Mutating a minibinder against a Variovorax DUF2789 protein

The target was the DUF2789 domain-containing protein from Variovorax sp. CF079: MAELETEFHYNGHDVAITLVEREGAWHWSYVMDATSRFELQQPGLPSSEMAHLDAIRDARSMENPSMDLTDHSLPNLFRQLGLPSTQPEIDSFISRHRPLRGEIELADAPFWTPGQAQFLREEIGEDADWAEMVDQLNALLRA

The starting minibinder had this sequence: DDDDEEIEKKIDAARAYFNTIQKYEDAYLEGGGFDPEYYKELIEQFGKIVYSLILEADDKEFSDFDFIDEFLDPLDKLLEFYYKLRQ

The predicted pose of the binder on its target:
């Protein structure tokens, strides 16, 4: 198993990329600003260069989602969390994990990875647009 | 400047590979033949060129990302057929 680690700096963000070769294909994951972790949701790519590019493409889409439109939305929140993000998949996630007990903070729920939990803690306090979507997710999980 | 000319050549080459990949995928979906080694090589060469451009941009500031938008933003859709082959 081959593994490569690299970094790039993009528009004020530090992106730490990890590339792993598995079964003859390259998979990426990255951590943005030491907080948000994302990973390839598709089959592996044919080269380390392509995996690098796709990771960078994904990281850029997180920074500049308005290239074609997109508001902060629940599907985009799920994508940023590295989760399946179609509406049926979101509904399944919520159904599987609700009800979240009232005394447990959303970011402390046991079903998050450490990177997901970190993202939720930071974005609730720092980005009003994401805070609104996180509040919506919080409400759905407690219904 | 020789560096600027080299960058432009890489952009032109990347465009050629991007268009070739997209046309190849479209032709296959319309019933054309498919050569997996040729397809894989196109993707690999495209990746090498665009990654080289990314490294140049990182050295010079990201404000010159017009080619990045051209190649990276549609990359997931461009590779849609490749992903299906791997499933």
């Amino acid at each position: 198993m081959a593994e490569l680690e690299t970094e790039f700096h993009y528009n004020g963000h530090d992106v730490a990329i990890t590339l792993v070769e598995r079964e003859g294909a390259w998979h990426w994951s990255y951590v943005m600003d030491a907080t948000s972790r994302f990973e390839l949701q598709q089959p592996g790519l044919p080269s380390s260069e392509m995996a690098h590019l796709d990771a960078i493409r994904d990281a850029r889409s997180m920074e500049n989602p308005s290239m074609d439109l997109t508001d902060h939305s629940l599907p985009n929140l799920f994508r940023q969390l590295g989760l399946p993000s179609t509406q049926p998949e979101i509904d399944s996630f919520i159904s599987r994990h609700r009800p979240l007990r009232g005394e447990i903070e959303l970011a402390d729920a046991p079903f998050w990875t450490p990177g997901q939990a970190q993202f939720l803690r930071e974005e609730i306090g720092e980005d009003a647009d994401w805070a609104e979507m996180v509040d919506q997710l919080n409400a759905l999980l407690r219904a | 400047d020789d560096d600027d000319e080299e960058i432009e050549k890489k952009i032109d080459a990347a465009r050629a590979y991007f268009n070739t990949i997209q046309k190849y995928e479209d032709a296959y979906l319309e019933g054309g033949g498919f050569d997996p080694e040729y397809y894989k090589e196109l993707i690999e060469q495209f990746g090498k060129i665009v990654y080289s451009l990314i490294l140049e941009a990182d050295d010079k500031e990201f404000s010159d990302f017009d080619f990045i938008d051209e190649f990276l933003d549609p990359l997931d859709k461009l590779l849609e057929f490749y992903y299906k082959l791997r499933q």

All structures and effects described here are computed predictions, and none was tested experimentally.

The first step, p.Glu44Lys in the binder's second helix, was computed to be favorable and became the incumbent. The glutamate had only grazed target Pro46 and Ser47, whereas the lysine lay against both, although binder Lys48 lost its packing on target Glu49. The longer side chain may simply have reached this loop more easily.

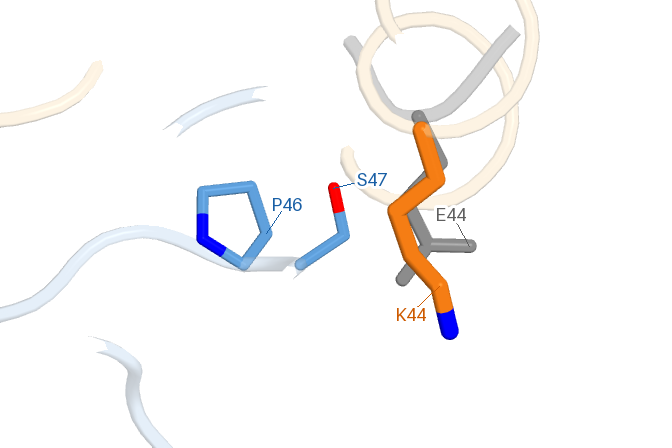
The p.Glu44Lys mutation beside target Pro46 and Ser47, with the old side chain gray, the new one orange and target residues blue. Dashes in these pictures mark polar contacts in a single prediction; only those that persist from model to model count as bonds in the text.

Next, p.Leu72Pro was computed to be strongly unfavorable. The leucine had rested on target Leu53, and with proline no reliable binding mode emerged. Proline lacks a backbone amide hydrogen, so it probably disturbed the binder's third helix as well as removing a hydrophobic contact.

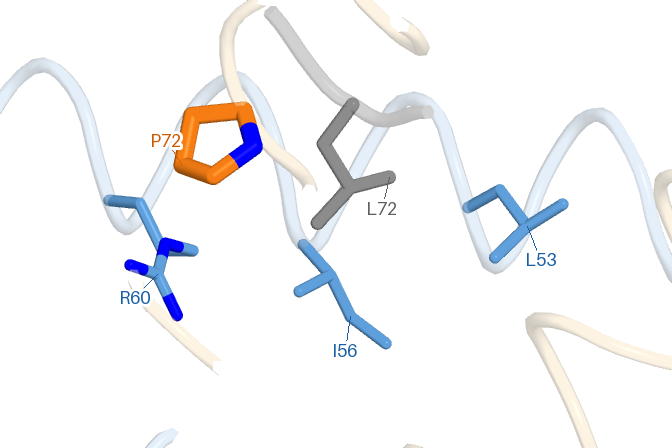
The p.Leu72Pro mutation with target Leu53, Ile56 and Arg60.

With p.Asp58Glu, at the end of the second helix, the prediction was essentially unchanged and the incumbent stayed. The aspartate had brushed target His9, and the longer glutamate found no lasting partner.

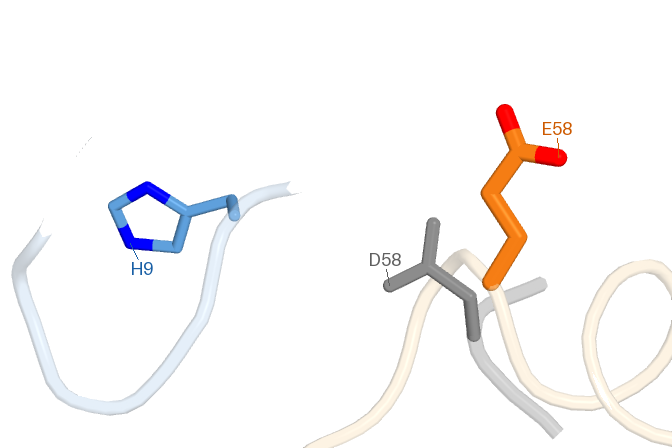
The p.Asp58Glu mutation near target His9.

The third-helix mutation p.Leu79Arg was computed to be unfavorable. Leucine had packed against target Leu45, Met50 and Asp54. Arginine formed a salt bridge with Asp54, but gave up Met50 and brought its charge close to target Arg57, while binder Tyr82 lost a hydrogen bond to the backbone of target Gly44. The new ion pair apparently did not repay those costs.

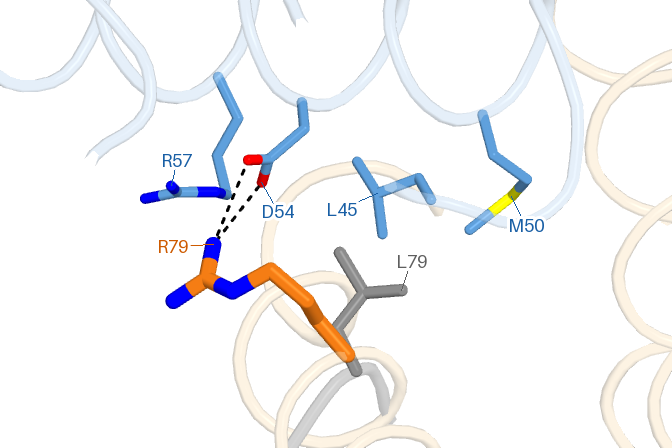
The p.Leu79Arg mutation among target Leu45, Met50, Asp54 and Arg57.

The combination p.Ser63Thr/p.Ile68Glu/p.Leu72Gln/p.Leu75Gln proved strongly unfavorable in the calculation, leaving no dependable complex. Binder Ser63 had made no steady contact and Ile68 only skimmed target Arg60, but both leucines had covered target Leu53. Making that helical face polar is the likely problem, though no single mutation can be blamed.

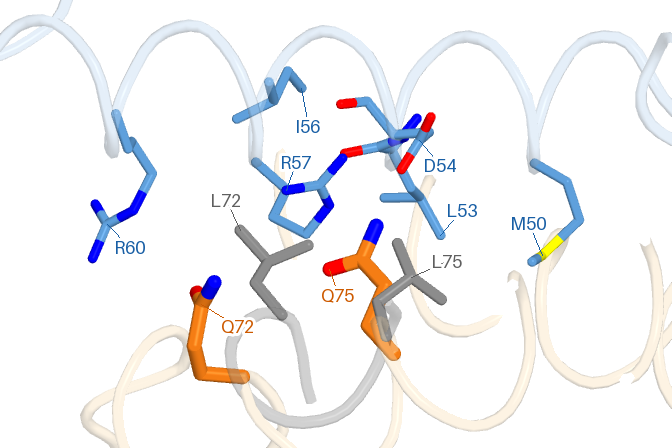
The p.Leu72Gln and p.Leu75Gln mutations laid onto the earlier pose, near target Leu53, Asp54 and Arg57.

For p.Val50Ile/p.Asp76Tyr/p.Tyr83Trp, the computed effect was unfavorable. Binder positions 50 and 76 kept their respective partners, target Leu53 and Arg57. The tryptophan retained the tyrosine's packing on target Gln42, Pro43 and Leu45, adding Leu40 and a hydrogen bond to the Pro43 backbone. Binder Tyr82 again lost its bond to target Gly44, but the contacts do not clearly explain the setback.

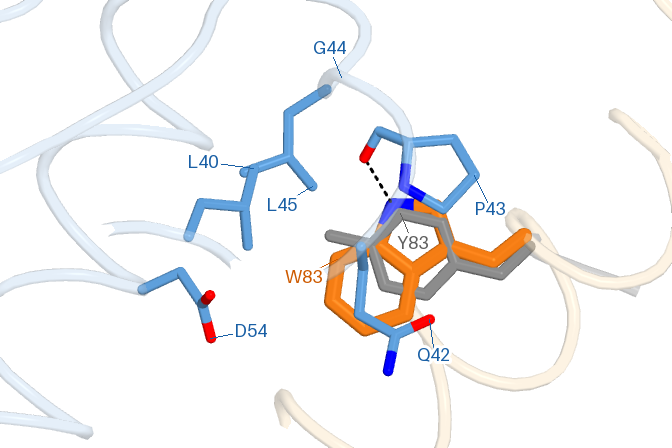
The p.Tyr83Trp mutation by target Leu40, Gln42, Pro43 and Leu45, with the old binder laid onto the new pose.

The step p.Ile68Leu was computed to be neutral and was not kept. A glancing contact with target Arg60 disappeared, as did the packing of binder Leu79 on target Met50, at no evident cost.

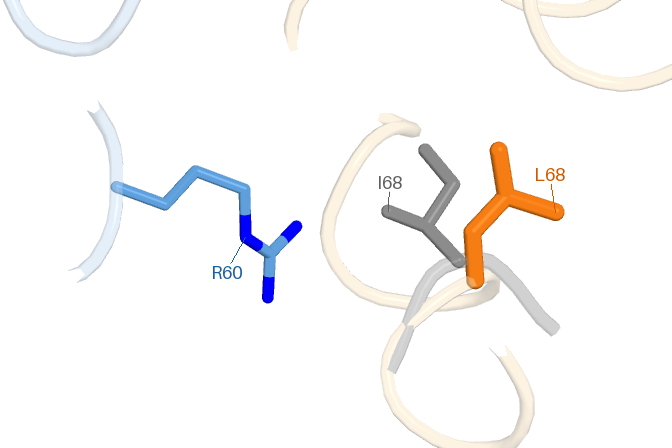
The p.Ile68Leu mutation near target Arg60.

Then p.Lys48Arg made no appreciable computed difference, so lysine remained. Both residues are long and positive, and both only brushed target Glu49.

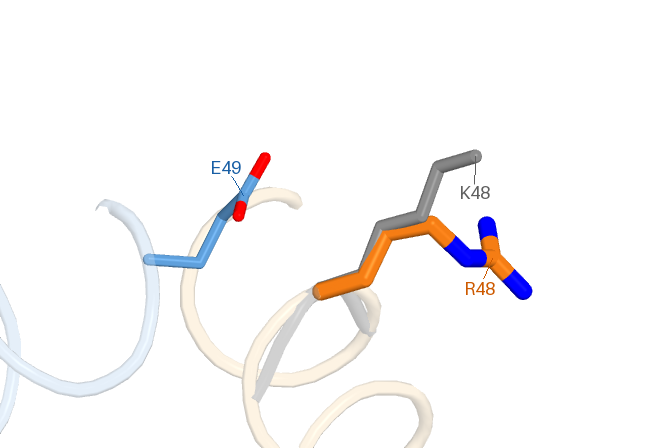
The p.Lys48Arg mutation beside target Glu49.

Together, p.Ile43Val/p.Leu75Glu/p.Tyr82Phe/p.Gln87Arg were computed to be highly unfavorable, and the binder could not be placed with confidence. Binder Ile43 had packed on target Pro46 and Met50, and Tyr82 had bonded to the target's Gly44 backbone, which a phenylalanine side chain cannot do. Binder Gln87 had been peripheral. Glutamate at 75 would also have put a negative charge beside target Asp54. Several of these liabilities may have added up.

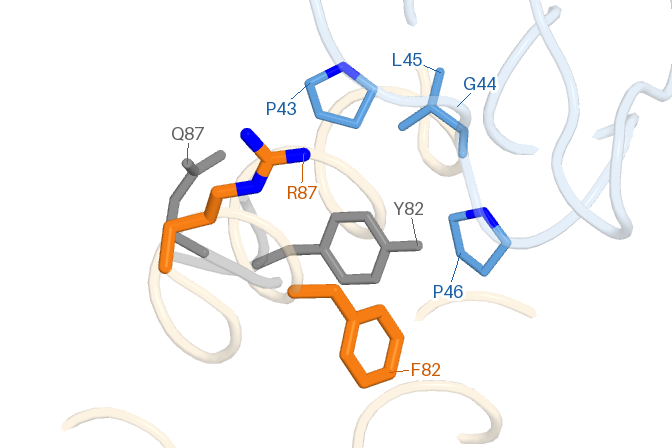
The p.Tyr82Phe and p.Gln87Arg mutations laid onto the earlier pose, by target Pro43, Gly44, Leu45 and Pro46.

The step p.Tyr51Leu/p.Asp76Arg/p.Leu78Ile/p.Glu80Arg was computed to be favorable, and all four mutations entered the incumbent. Binder Leu51 kept the tyrosine's contacts with target Glu49 and His52 and added Leu53. Binder Arg76 still lay on target Arg57, but now also hydrogen-bonded to target Gln80 and paired with Glu123. Binder position 80, previously free, reached target Phe119 and formed salt bridges with Glu122, Glu123 and Glu126; position 78 stayed out of contact. Better hydrophobic fit and charge complementarity could both have helped, outweighing lost contacts with target Gly44, Pro46 and Met50.

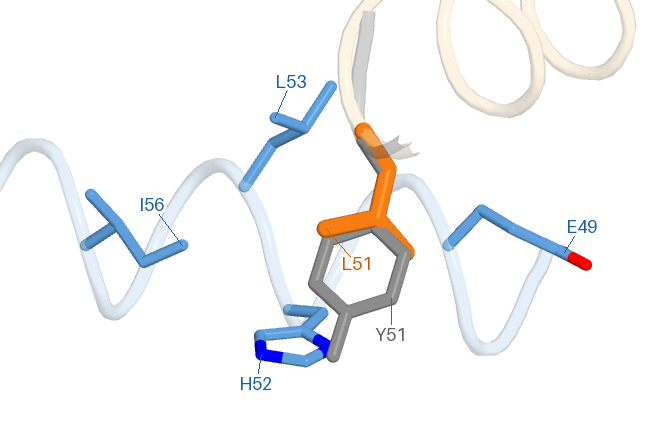
The p.Tyr51Leu mutation against target Glu49, His52 and Leu53, with the old binder laid onto the new pose.

On that background, p.Leu55Met/p.Leu75Asn/p.Leu79Ile was computed to be favorable and became the incumbent. Binder Asn75 covered less surface than leucine, but kept target Leu53 and hydrogen-bonded to the backbone of target Met50. Binder Ile79 added Met50 to its predecessor's contacts with target Leu45 and Asp54, while Met55 remained marginal. Elsewhere, binder Leu72 gained packing on target Leu53 and Ile56, and binder Arg76 bonded to target Gln42. A small amide with a satisfied hydrogen bond, flanked by hydrophobic residues, plausibly suited this surface, though the individual contributions are unknown.

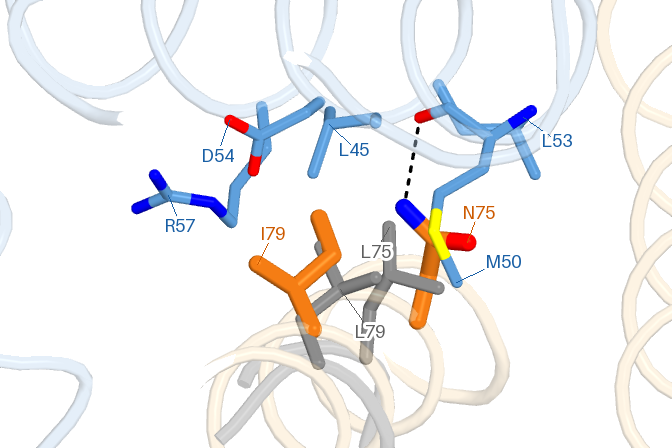
The p.Leu75Asn and p.Leu79Ile mutations with target Leu45, Met50, Leu53 and Asp54.

The computed effect of p.Lys44Glu/p.Asp58Asn/p.Pro74Lys/p.Tyr82Trp was negligible, and none was retained. Binder Asn58 preserved the aspartate's packing on target Phe8 and its bond to the His9 backbone, Trp82 still lay on target Pro46, and position 74 made no steady contact. Binder position 44 now only grazed target Ser47 and Glu49 with either residue, so lysine's earlier advantage may have faded.

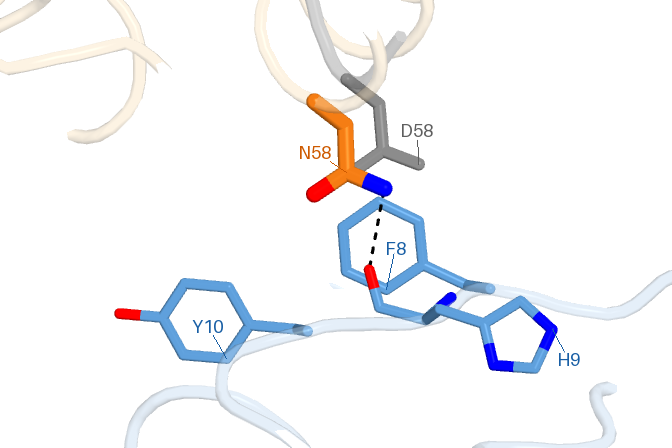
The p.Asp58Asn mutation beside target Phe8, His9 and Tyr10.

On its own, p.Tyr83Arg was computed to be strongly unfavorable. The tyrosine had packed on target Gln42, Pro43 and Leu45 and bonded to the Pro43 backbone; arginine kept only the Pro43 packing. The binder shifted, losing distant contacts with target Phe8, Ile56 and Arg60. This suggests that the phenolic ring helped set the orientation of the whole binder.

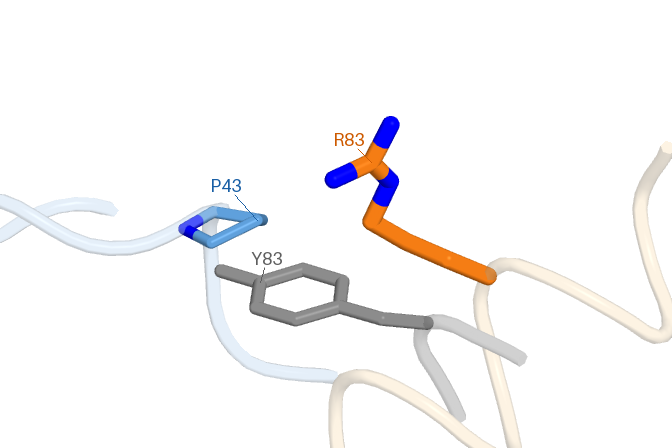
The p.Tyr83Arg mutation at target Pro43, with the old binder laid onto the new pose.

For p.Asp69Trp/p.Ile79Glu/p.Tyr83Leu, the calculation gave a markedly unfavorable result. Binder position 69 traded its salt bridge with target Arg60 for packing on Arg57. Binder Glu79 abandoned target Leu45, Met50 and Asp54, perhaps repelled by the last, and Leu83 scarcely reached target Pro43. With three attachments altered at once, the binder moved.

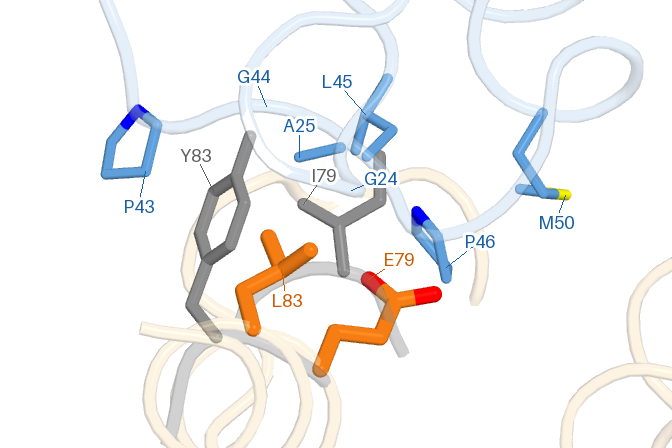
The p.Ile79Glu and p.Tyr83Leu mutations near target Pro43, Leu45, Pro46 and Met50, with the old binder laid onto the new pose.

The step p.Asn75Asp/p.Ile78Leu/p.Arg86Tyr was computed to be very unfavorable. In a displaced pose, binder position 75 left target Met50 and Leu53 and made backbone hydrogen bonds with target Asn76 and Arg79. Binder Leu78 kept target Met50 and added Asp54, while position 86 stayed peripheral. Aspartate is the natural suspect, since its charged side chain cannot donate a hydrogen bond as asparagine's does, but it was not tried alone.

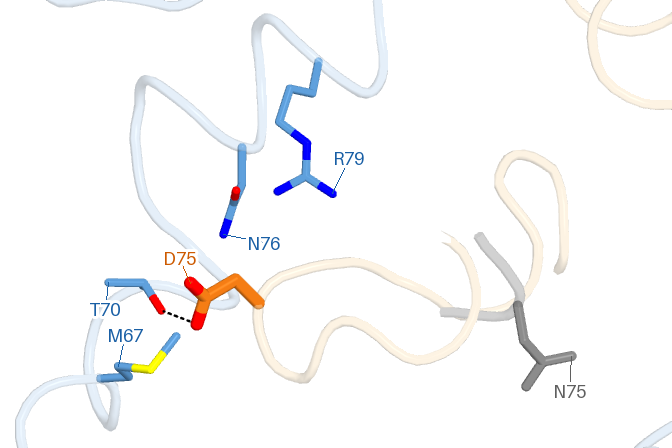
The p.Asn75Asp mutation near target Asn76 and Arg79, with the old binder laid onto the new pose.

In the second helix, p.Ala57Ile was computed to be unfavorable. Neither residue steadily touched the target, yet binder Asp58 lost its packing on target Phe8 and binder Leu72 on target Ile56. The bulkier, branched side chain may have disturbed the binder's own packing.

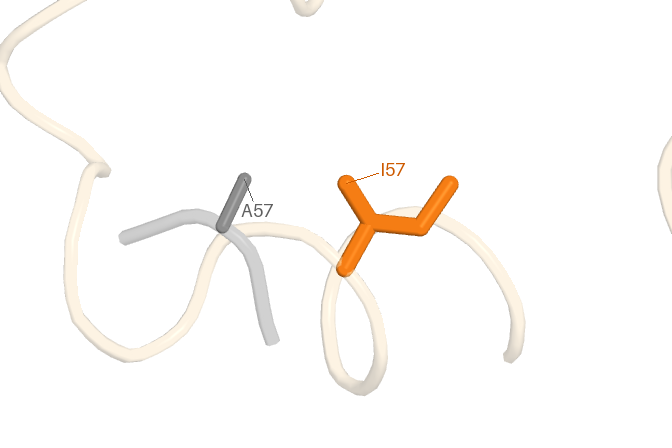
The p.Ala57Ile mutation, with no target residue close enough to draw.

The loop mutation p.Gly32Ala had a large unfavorable computed effect. Neither residue contacted the target, but the pose changed, and contacts with target Phe8, Ile56 and the Met50 backbone were lost. The interface offers no direct explanation; possibly the loop needed a backbone conformation that only glycine adopts easily.

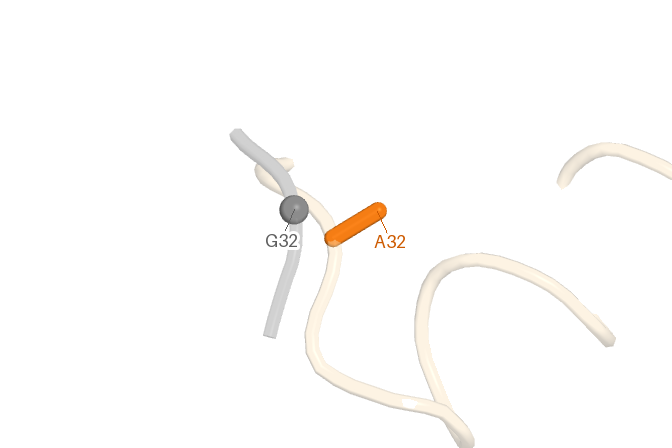
The p.Gly32Ala mutation, with the old binder laid onto the new pose and no target residue close enough to draw.

The combination p.Phe62Pro/p.Leu72Glu/p.Arg76Met/p.Ile79Glu was computed to be severely unfavorable, with no credible docking. Binder Phe62 had covered target Phe8, His9 and Tyr10, and binder Arg76 had bonded to target Gln42 and Asp54. Those side chains were removed just as two hydrophobic contacts in the third helix turned acidic, probably stripping too much of the interface.

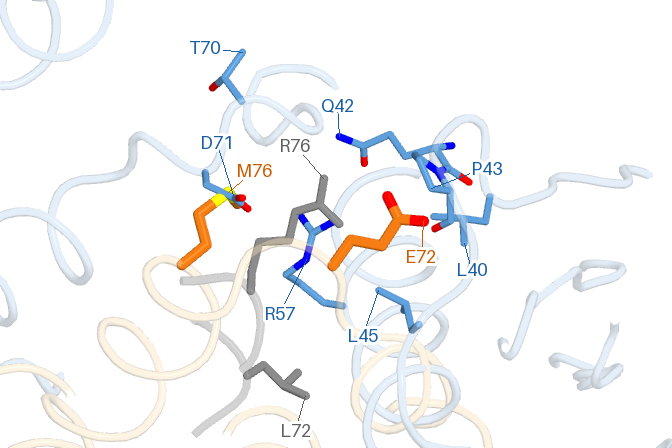
The p.Leu72Glu and p.Arg76Met mutations laid onto the earlier pose, near target Gln42, Leu45 and Arg57.

With p.Phe65Met/p.Arg80Phe/p.Tyr83Ile, the computed outcome was strongly unfavorable. Binder position 65 stayed out of contact, and Phe80 packed on target Gln80 and Phe119, where arginine had by then only brushed Gln80. Binder Ile83 left the target's Pro43 loop entirely as the pose shifted. This fits the other replacements of the tyrosine, although its companions may have contributed.

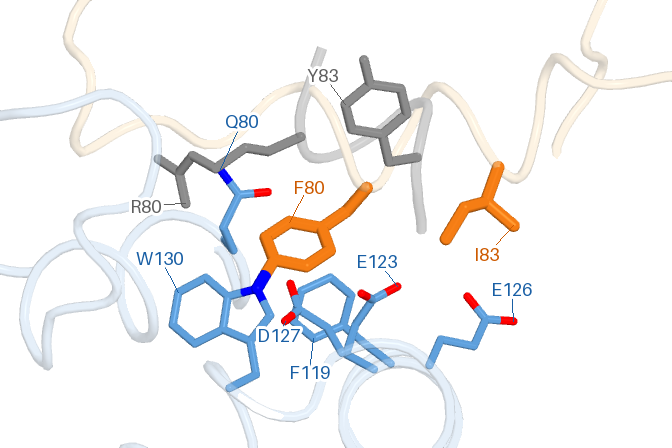
The p.Arg80Phe and p.Tyr83Ile mutations near target Gln80, Phe119 and Glu123, with the old binder laid onto the new pose.

The best design was therefore the incumbent carrying p.Glu44Lys/p.Tyr51Leu/p.Leu55Met/p.Leu75Asn/p.Asp76Arg/p.Leu78Ile/p.Leu79Ile/p.Glu80Arg. It was computed to be far more favorable than the start, with a confidently predicted interface: DDDDEEIEKKIDAARAYFNTIQKYEDAYLEGGGFDPEYYKELIKQFGKIVLSLIMEADDKEFSDFDFIDEFLDPNRKIIRFYYKLRQ

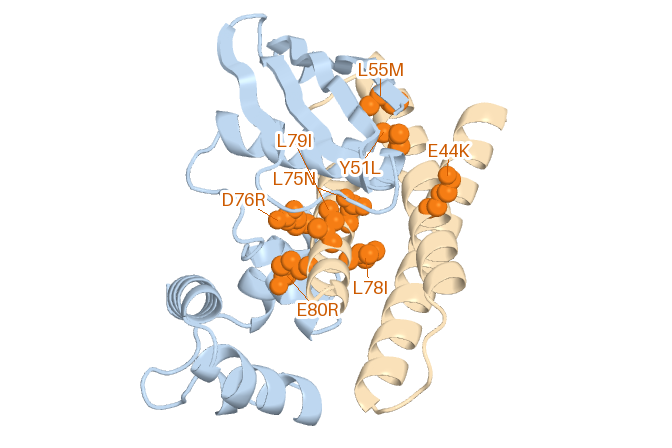
The final complex, with the target pale blue, the binder pale orange and side chains differing from the start as orange spheres.

The predictions favored hydrophobic coverage of the target helix bearing Met50, Leu53 and Ile56, supplied by binder Ile43, Val50, Leu51, Leu72, Ile78 and Ile79. Within that face, binder position 75 accommodated leucine or a neutral asparagine bonded to the target's Met50 backbone. At one end, the models preferred tyrosine at binder position 83 against target Gln42, Pro43 and Leu45, with an aromatic residue at 82 on target Pro46. At the other, binder Phe62 and Asp58 engaged the target's Phe8 to Tyr10 strand.

Matched charges bordered this core in the final model: binder Arg76 with target Asp54, binder Asp69 with target Arg60, and binder Asp73 with target Arg79. The salt bridges to target Glu122, Glu123 and Glu126 did not persist and look like a poor basis for design. The predictions argued against proline at binder position 72, arginine at 79 or 83 and, on evidence from combined mutations only, glutamine or acidic residues at 72 and 75 or glutamate at 79. They also favored keeping binder Gly32 and Ala57 small, although neither steadily touched the target.